User: The target is a bacterial core-binding (CB) domain-containing protein.

Target sequence: MKPTEDWIKDWRYGVDPNLEKSVSEGLIEIFKDFWLWANLDTKSKSTQQRYSAALHALGGYLIEQIGNSTIYSGTTQDFLAGYIDAGEGPLIYQDNEGWQNELDTVCRKLYKYLGSQC

Starting nanobody, numbered sequentially along the chain: QLQLVESGGGLVQAGGSLRLSCTASGSRGAMGWFRQGPGKEREFVASIFVSSEFTYYADSVKGRFTISRDNAKNTLYLQMNSLKSEDTAVYYCAASFHWNFPDRVDHWGKGTRVTVSS

Co-folded model of the target and the binder:
């Protein structure tokens, strides 16, 4: 399943609904553009599922950080980049190293994409 | 208090099909299926996010199993096709209110037994 606006409903944390919605919309646009940049439509269903699962989880994590009282300024891209610029994604799957490794791989590719847009 | 009631388990011959149901008393979040085969640990099978209908499958069932939901009945389904003896297990409905399902499960059903015979 490709990134869609419907994912925003899964990410809603509820502490700052307007900011959460605005950032979620920005993330979805970035993820859609990344999907095209990486030619993911041409990949196997298994590869597409790994990417979509990683992006869906990353979005949920980032929106939760907003709800946990982090005040931020700047673009959604700057916000996203700050969580993936160390060659890995945030720690999401504490009990599943395999899934975390897949997340980290997707985040490295996403970070490369973000750098290619400068 | 989310209540999860599974049904549809039974005996089926290899190559056959079976449809499991899980009726929920109401839910927002993620739902899915896990299974536990003889002498094995419980393992993830499939998940669906209720609002977005985002789905994810374990590699072992991909292409053979389909998770779906009837919004009007608050009922989760697992359509199992091309069944193999290794699919023999107790199947558990599971639910979470958190975006990182299946890593977090808040409610478990009691399970329904599926036996695949040669």

Expert: Every structure and effect on binding described here comes from computation rather than experiment.

User: Up, down or flat: how does the binder mutation F54A affect binding?

Expert: Down, in the prediction. Binder F54 rests against target M1, W7, S52, A53 and H56, and with alanine there the binder has no reliably predicted placement. A methyl group probably cannot fill the space the ring occupies. The starting design stays.

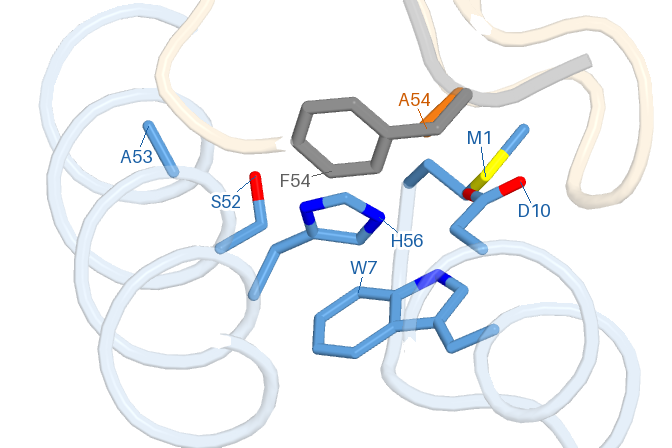
F54A is overlaid on the earlier pose, with the old side chain gray, the new one orange, and target M1, W7, D10, S52, A53 and H56 blue. Dashes in these pictures mark polar contacts in a single prediction; some don't hold up in repeat predictions, and the text doesn't count them.

User: What happens to binding with W99K in the binder?

Expert: It likely goes down sharply. Binder W99 lies against target A57, G60, Y61 and I92 and hydrogen-bonds to target E64. With lysine, the modelled complex becomes uncertain. Lysine could in principle pair with the glutamate, but its thin, charged chain seems a poor substitute for a ring on this largely nonpolar surface.

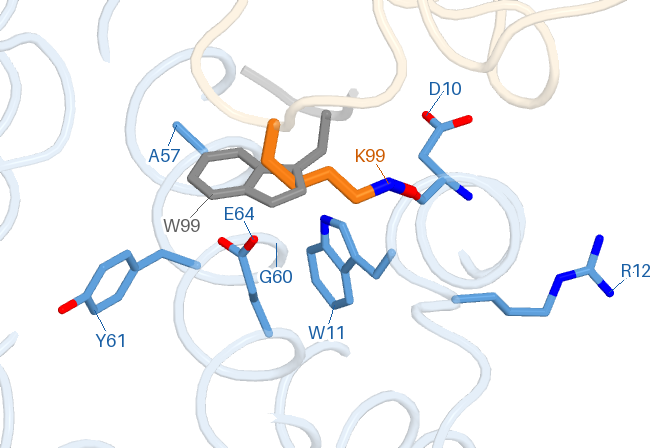
W99K is shown near target A57, G60, Y61 and E64.

User: What does S51K do to the binder's affinity?

Expert: It raises the predicted affinity, so this becomes the best design so far. Serine and lysine both touch target K9, while binder S52 loses its contact with target W7. These contacts do not explain the gain.

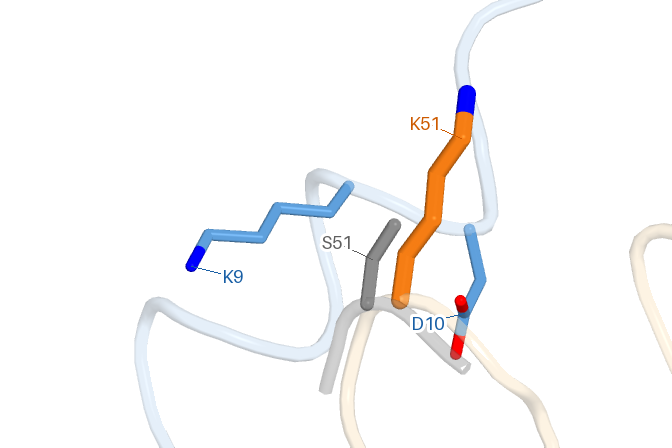
S51K is shown beside target K9 and D10.

User: Is the Y56E variant a poorer binder than the best design so far?

Expert: No, it is predicted to be about equivalent, and Y56 stays. The binder's tyrosine meets target Q49, A53 and W99, whereas glutamate reaches only A53. The ring's extra contacts apparently add little overall.

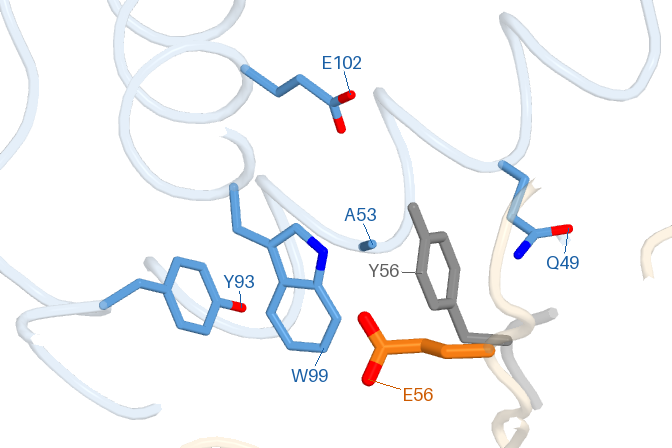
Y56E appears with target Q49, A53, Y93 and W99.

User: Does S52T in the binder improve binding, or is it a liability?

Expert: It is a large predicted liability and is dropped. Binder S52 touches target D6 and hydrogen-bonds to target D10, but the threonine variant cannot be placed with confidence. Threonine keeps the hydroxyl, so its added methyl may crowd the site or turn that hydroxyl away from the aspartate.

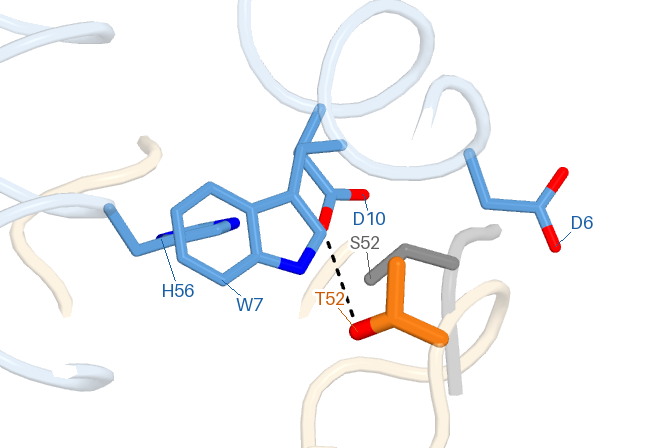
S52T is shown among target D6, W7, D10 and H56.

User: With F54M and D103I together, does the binder hold the target more tightly than the best design so far?

Expert: No, predicted binding is weaker, and neither is kept. Methionine retains target W7, S52 and H56 but loses M1 and A53. Isoleucine still touches target Y93, but gives up the aspartate's hydrogen bonds to the backbone of target Q94 and D95. Hydrogen bonds from binder Y57 to target Q49 and binder K62 to target S46 also disappear. Either mutation, or both, could be responsible.

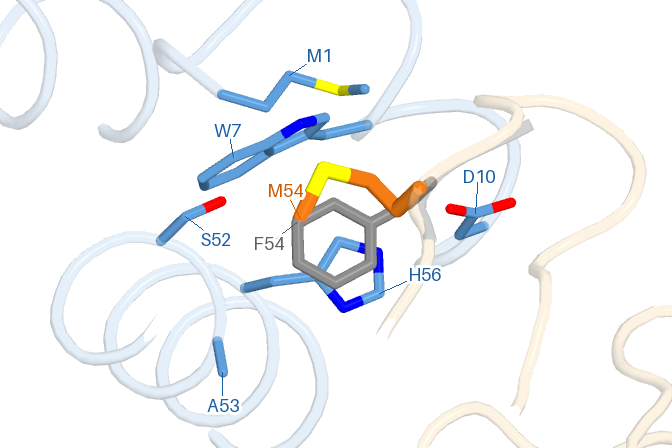
F54M is shown with target M1, W7, S52, A53 and H56.

User: Up, down or flat: how does D103N affect binding?

Expert: Flat, as computed, so binder D103 stays. Asparagine keeps the contact with target Y93 and hydrogen-bonds to the target backbone at I92 instead of Q94 and D95. It also removes a negative charge near target D95, so relief of repulsion may offset the lost bonds.

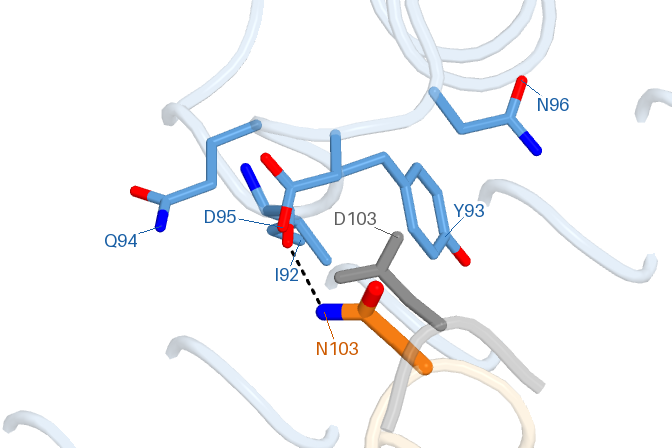
D103N lies beside target I92, Y93, Q94, D95 and N96.

User: What happens to binding in the F54I variant?

Expert: It likely falls a long way. The phenylalanine's fit around target W7 and H56 gives way to a complex with no dependable arrangement. Being hydrophobic seems insufficient here, and isoleucine's branched shape probably fits poorly where a flat ring sits. The binder keeps F54.

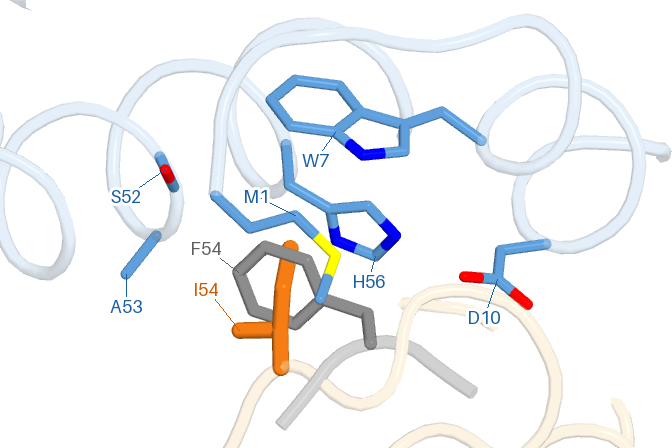
F54I appears among target M1, W7, S52, A53 and H56.

User: What do Y56F and N100I together do to the binder's affinity?

Expert: They lower it in the prediction and are not carried forward. Phenylalanine keeps target Q49 and A53 but loses target W99. Isoleucine touches target I92 but cannot make the asparagine's hydrogen bond to that backbone. Binder K62 also loses its bond to target S46. The missing hydrogen bonds are a plausible cause, though the trial does not separate the mutations.

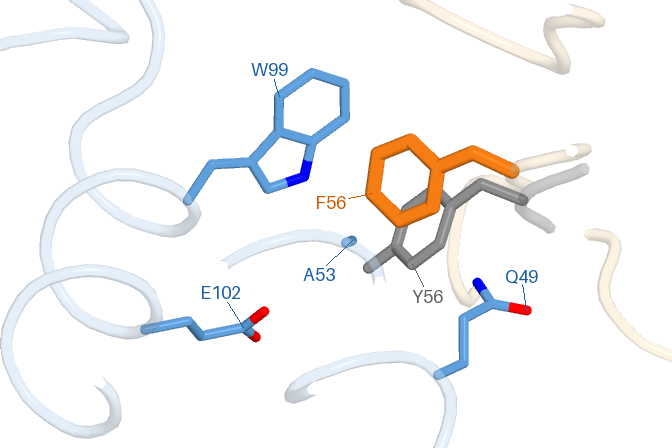
Y56F is shown near target Q49, A53, W99 and E102.

User: Is the F49V variant a poorer binder than the best design so far?

Expert: Yes, it is predicted to be far poorer. Binder F49 sits against target D10 and H56, and with valine the binder's position is unresolved. Valine is probably too short to span that surface, so F49 remains.

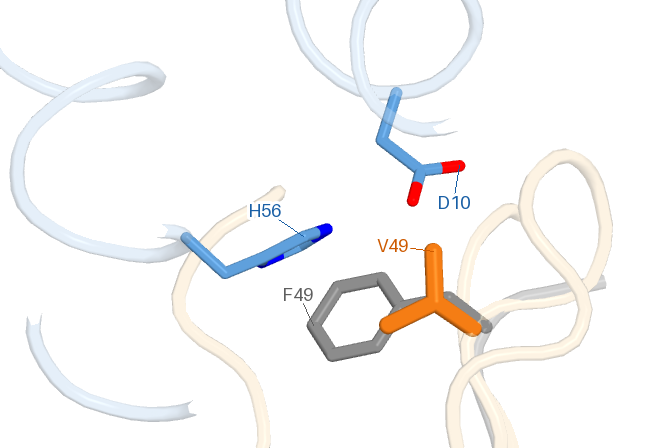
F49V is overlaid on the earlier pose beside target D10 and H56.

User: Does pairing F54N with W99Y in the binder improve binding, or is it a liability?

Expert: The pair is a severe liability in the prediction and is dropped. The original rings cover the target patches around W7 and Y61, respectively, while the variant yields no trustworthy structure. Losing F54 is a reasonable suspect given the earlier trials, but this one cannot assign the blame.

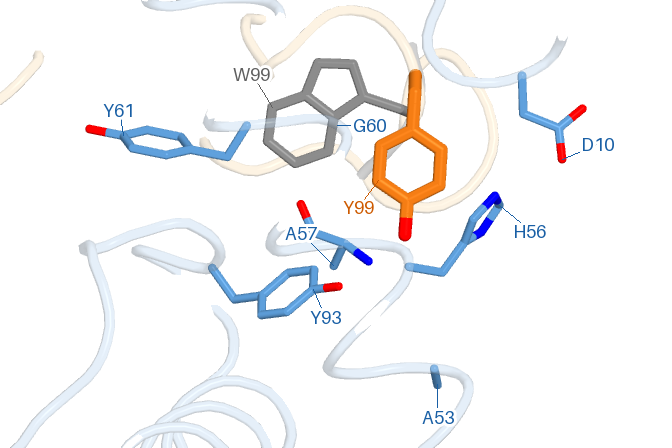
W99Y is shown with target H56, A57, G60, Y61 and Y93.

User: Does the K51R variant bind more tightly than the best design so far?

Expert: No, modelled binding is essentially unchanged, and binder K51 stays. Arginine touches target K9 as lysine does, and its positive charge lies near target R12 without an evident net cost. Either long, basic side chain seems acceptable.

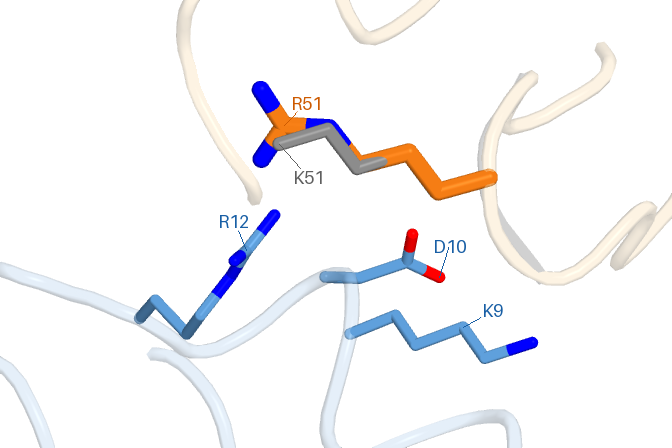
K51R appears beside target K9, D10 and R12.

User: Up, down or flat: how do binder mutations Y56L and W99Y together affect binding?

Expert: Up, by prediction, and both join S51K in the best design so far. Leucine keeps target Q49 and A53 while letting go of target W99. Binder Y99 loses target A57 but still covers G60, Y61, E64 and I92 and hydrogen-bonds to E64, as suits an aromatic ring with a donor group. Binder N100 also gains contact with target Y93, and binder D103 with target W99. This trial alone credits neither mutation.

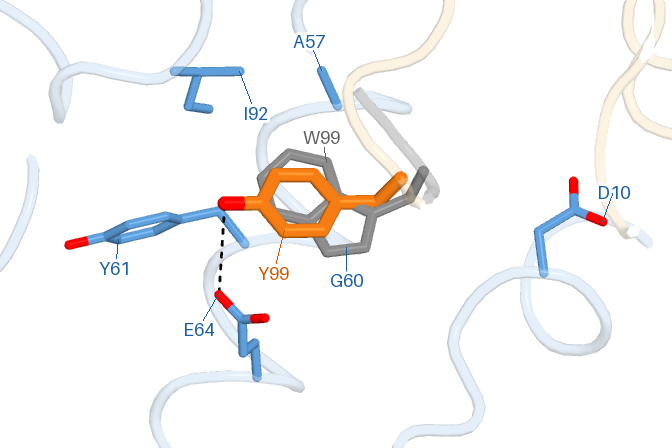
W99Y is shown among target A57, G60, Y61, E64 and I92.

User: What happens to binding in the E53G variant?

Expert: It likely stays put, and E53 is retained. This binder glutamate only grazes target M1, and glycine makes no consistent contact, so the side chain seems dispensable. Binder D103 loses its contact with target W99 at no apparent cost.

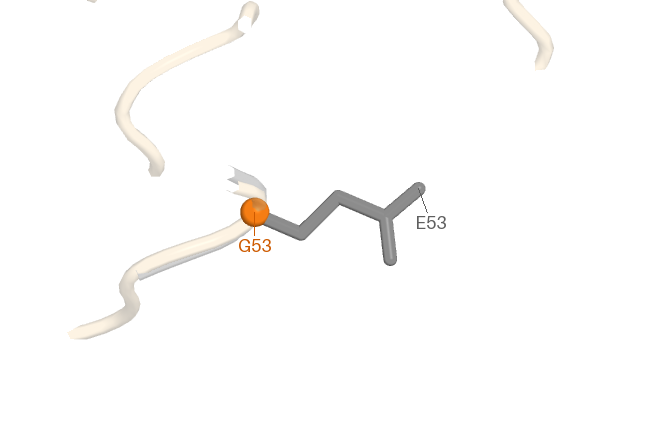
E53G is shown with no target residue close enough to draw.

User: What does L56Y do to the binder's affinity?

Expert: It lowers the expected affinity, so L56 stays. Tyrosine keeps target Q49 and A53 and regains target W99, so the contacts do not explain the drop. Because binder Y99 is unchanged, this trial isolates position 56: in this setting, leucine is favored over tyrosine.

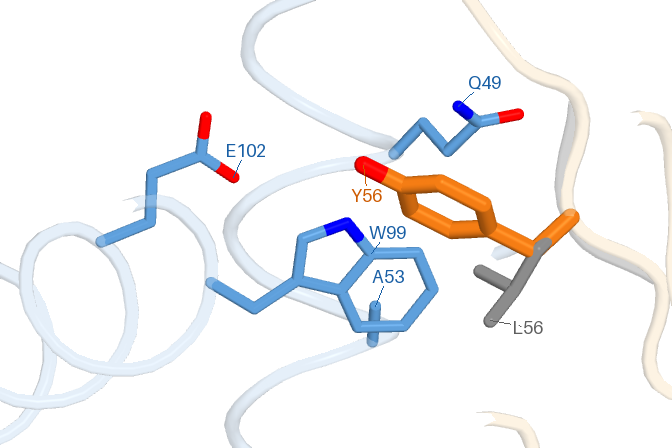
L56Y appears with target Q49, A53, W99 and E102.

User: Is the G29D variant a poorer binder than the best design so far?

Expert: No, it is predicted to be a better binder, and the mutation is kept. Neither glycine nor aspartate at binder position 29 makes a consistent contact with the target, leaving the gain unexplained.

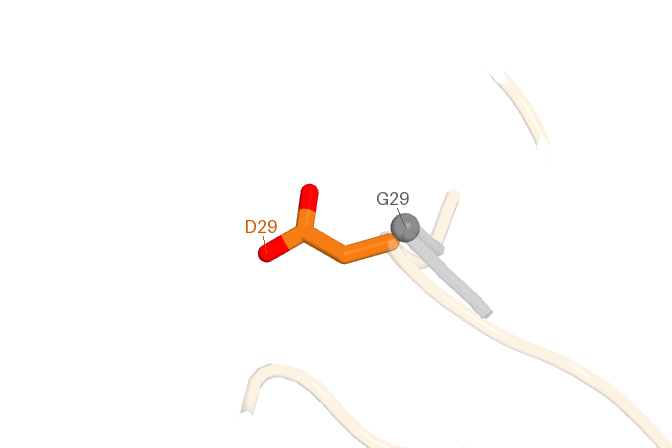
G29D is shown with no target residue near enough to draw.

User: Which design ranks highest overall?

Expert: The one carrying G29D, S51K, Y56L and W99Y. It is predicted to bind far better than the start, and its interface is modelled with confidence.

Its sequence: QLQLVESGGGLVQAGGSLRLSCTASGSRDAMGWFRQGPGKEREFVASIFVKSEFTLYADSVKGRFTISRDNAKNTLYLQMNSLKSEDTAVYYCAASFHYNFPDRVDHWGKGTRVTVSS

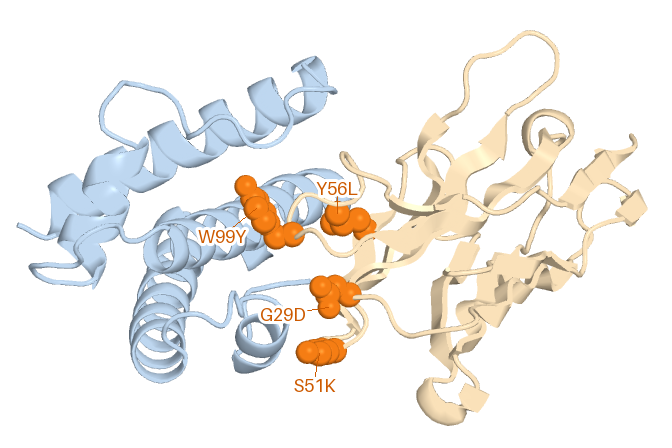
The final complex has the target in pale blue and the binder in pale orange, with side chains that differ from the start as orange spheres.

User: What does this target want from a binder?

Expert: The predictions favor aromatic rings against the target's helices: binder F49 on target D10 and H56, binder F54 on the patch around target W7 and H56, and tyrosine or tryptophan at binder 99 over target G60, Y61 and E64. They also favor a small serine at binder 52 to hydrogen-bond with target D10.

Along the target loop from I92 to N96, they appear to favor polar side chains that bond to the backbone, namely asparagine at binder 100 and aspartate or asparagine at 103. Elsewhere on the binder, they prefer lysine or arginine at 51, leucine at 56 alongside Y99, and aspartate at 29, for reasons the contacts leave open.

The binder mutations they disfavor are F49V, S52T, W99K and every tested replacement of F54. Methionine or asparagine at 54 and isoleucine at 100 or 103 appear only in paired mutations, so the case against each is less certain.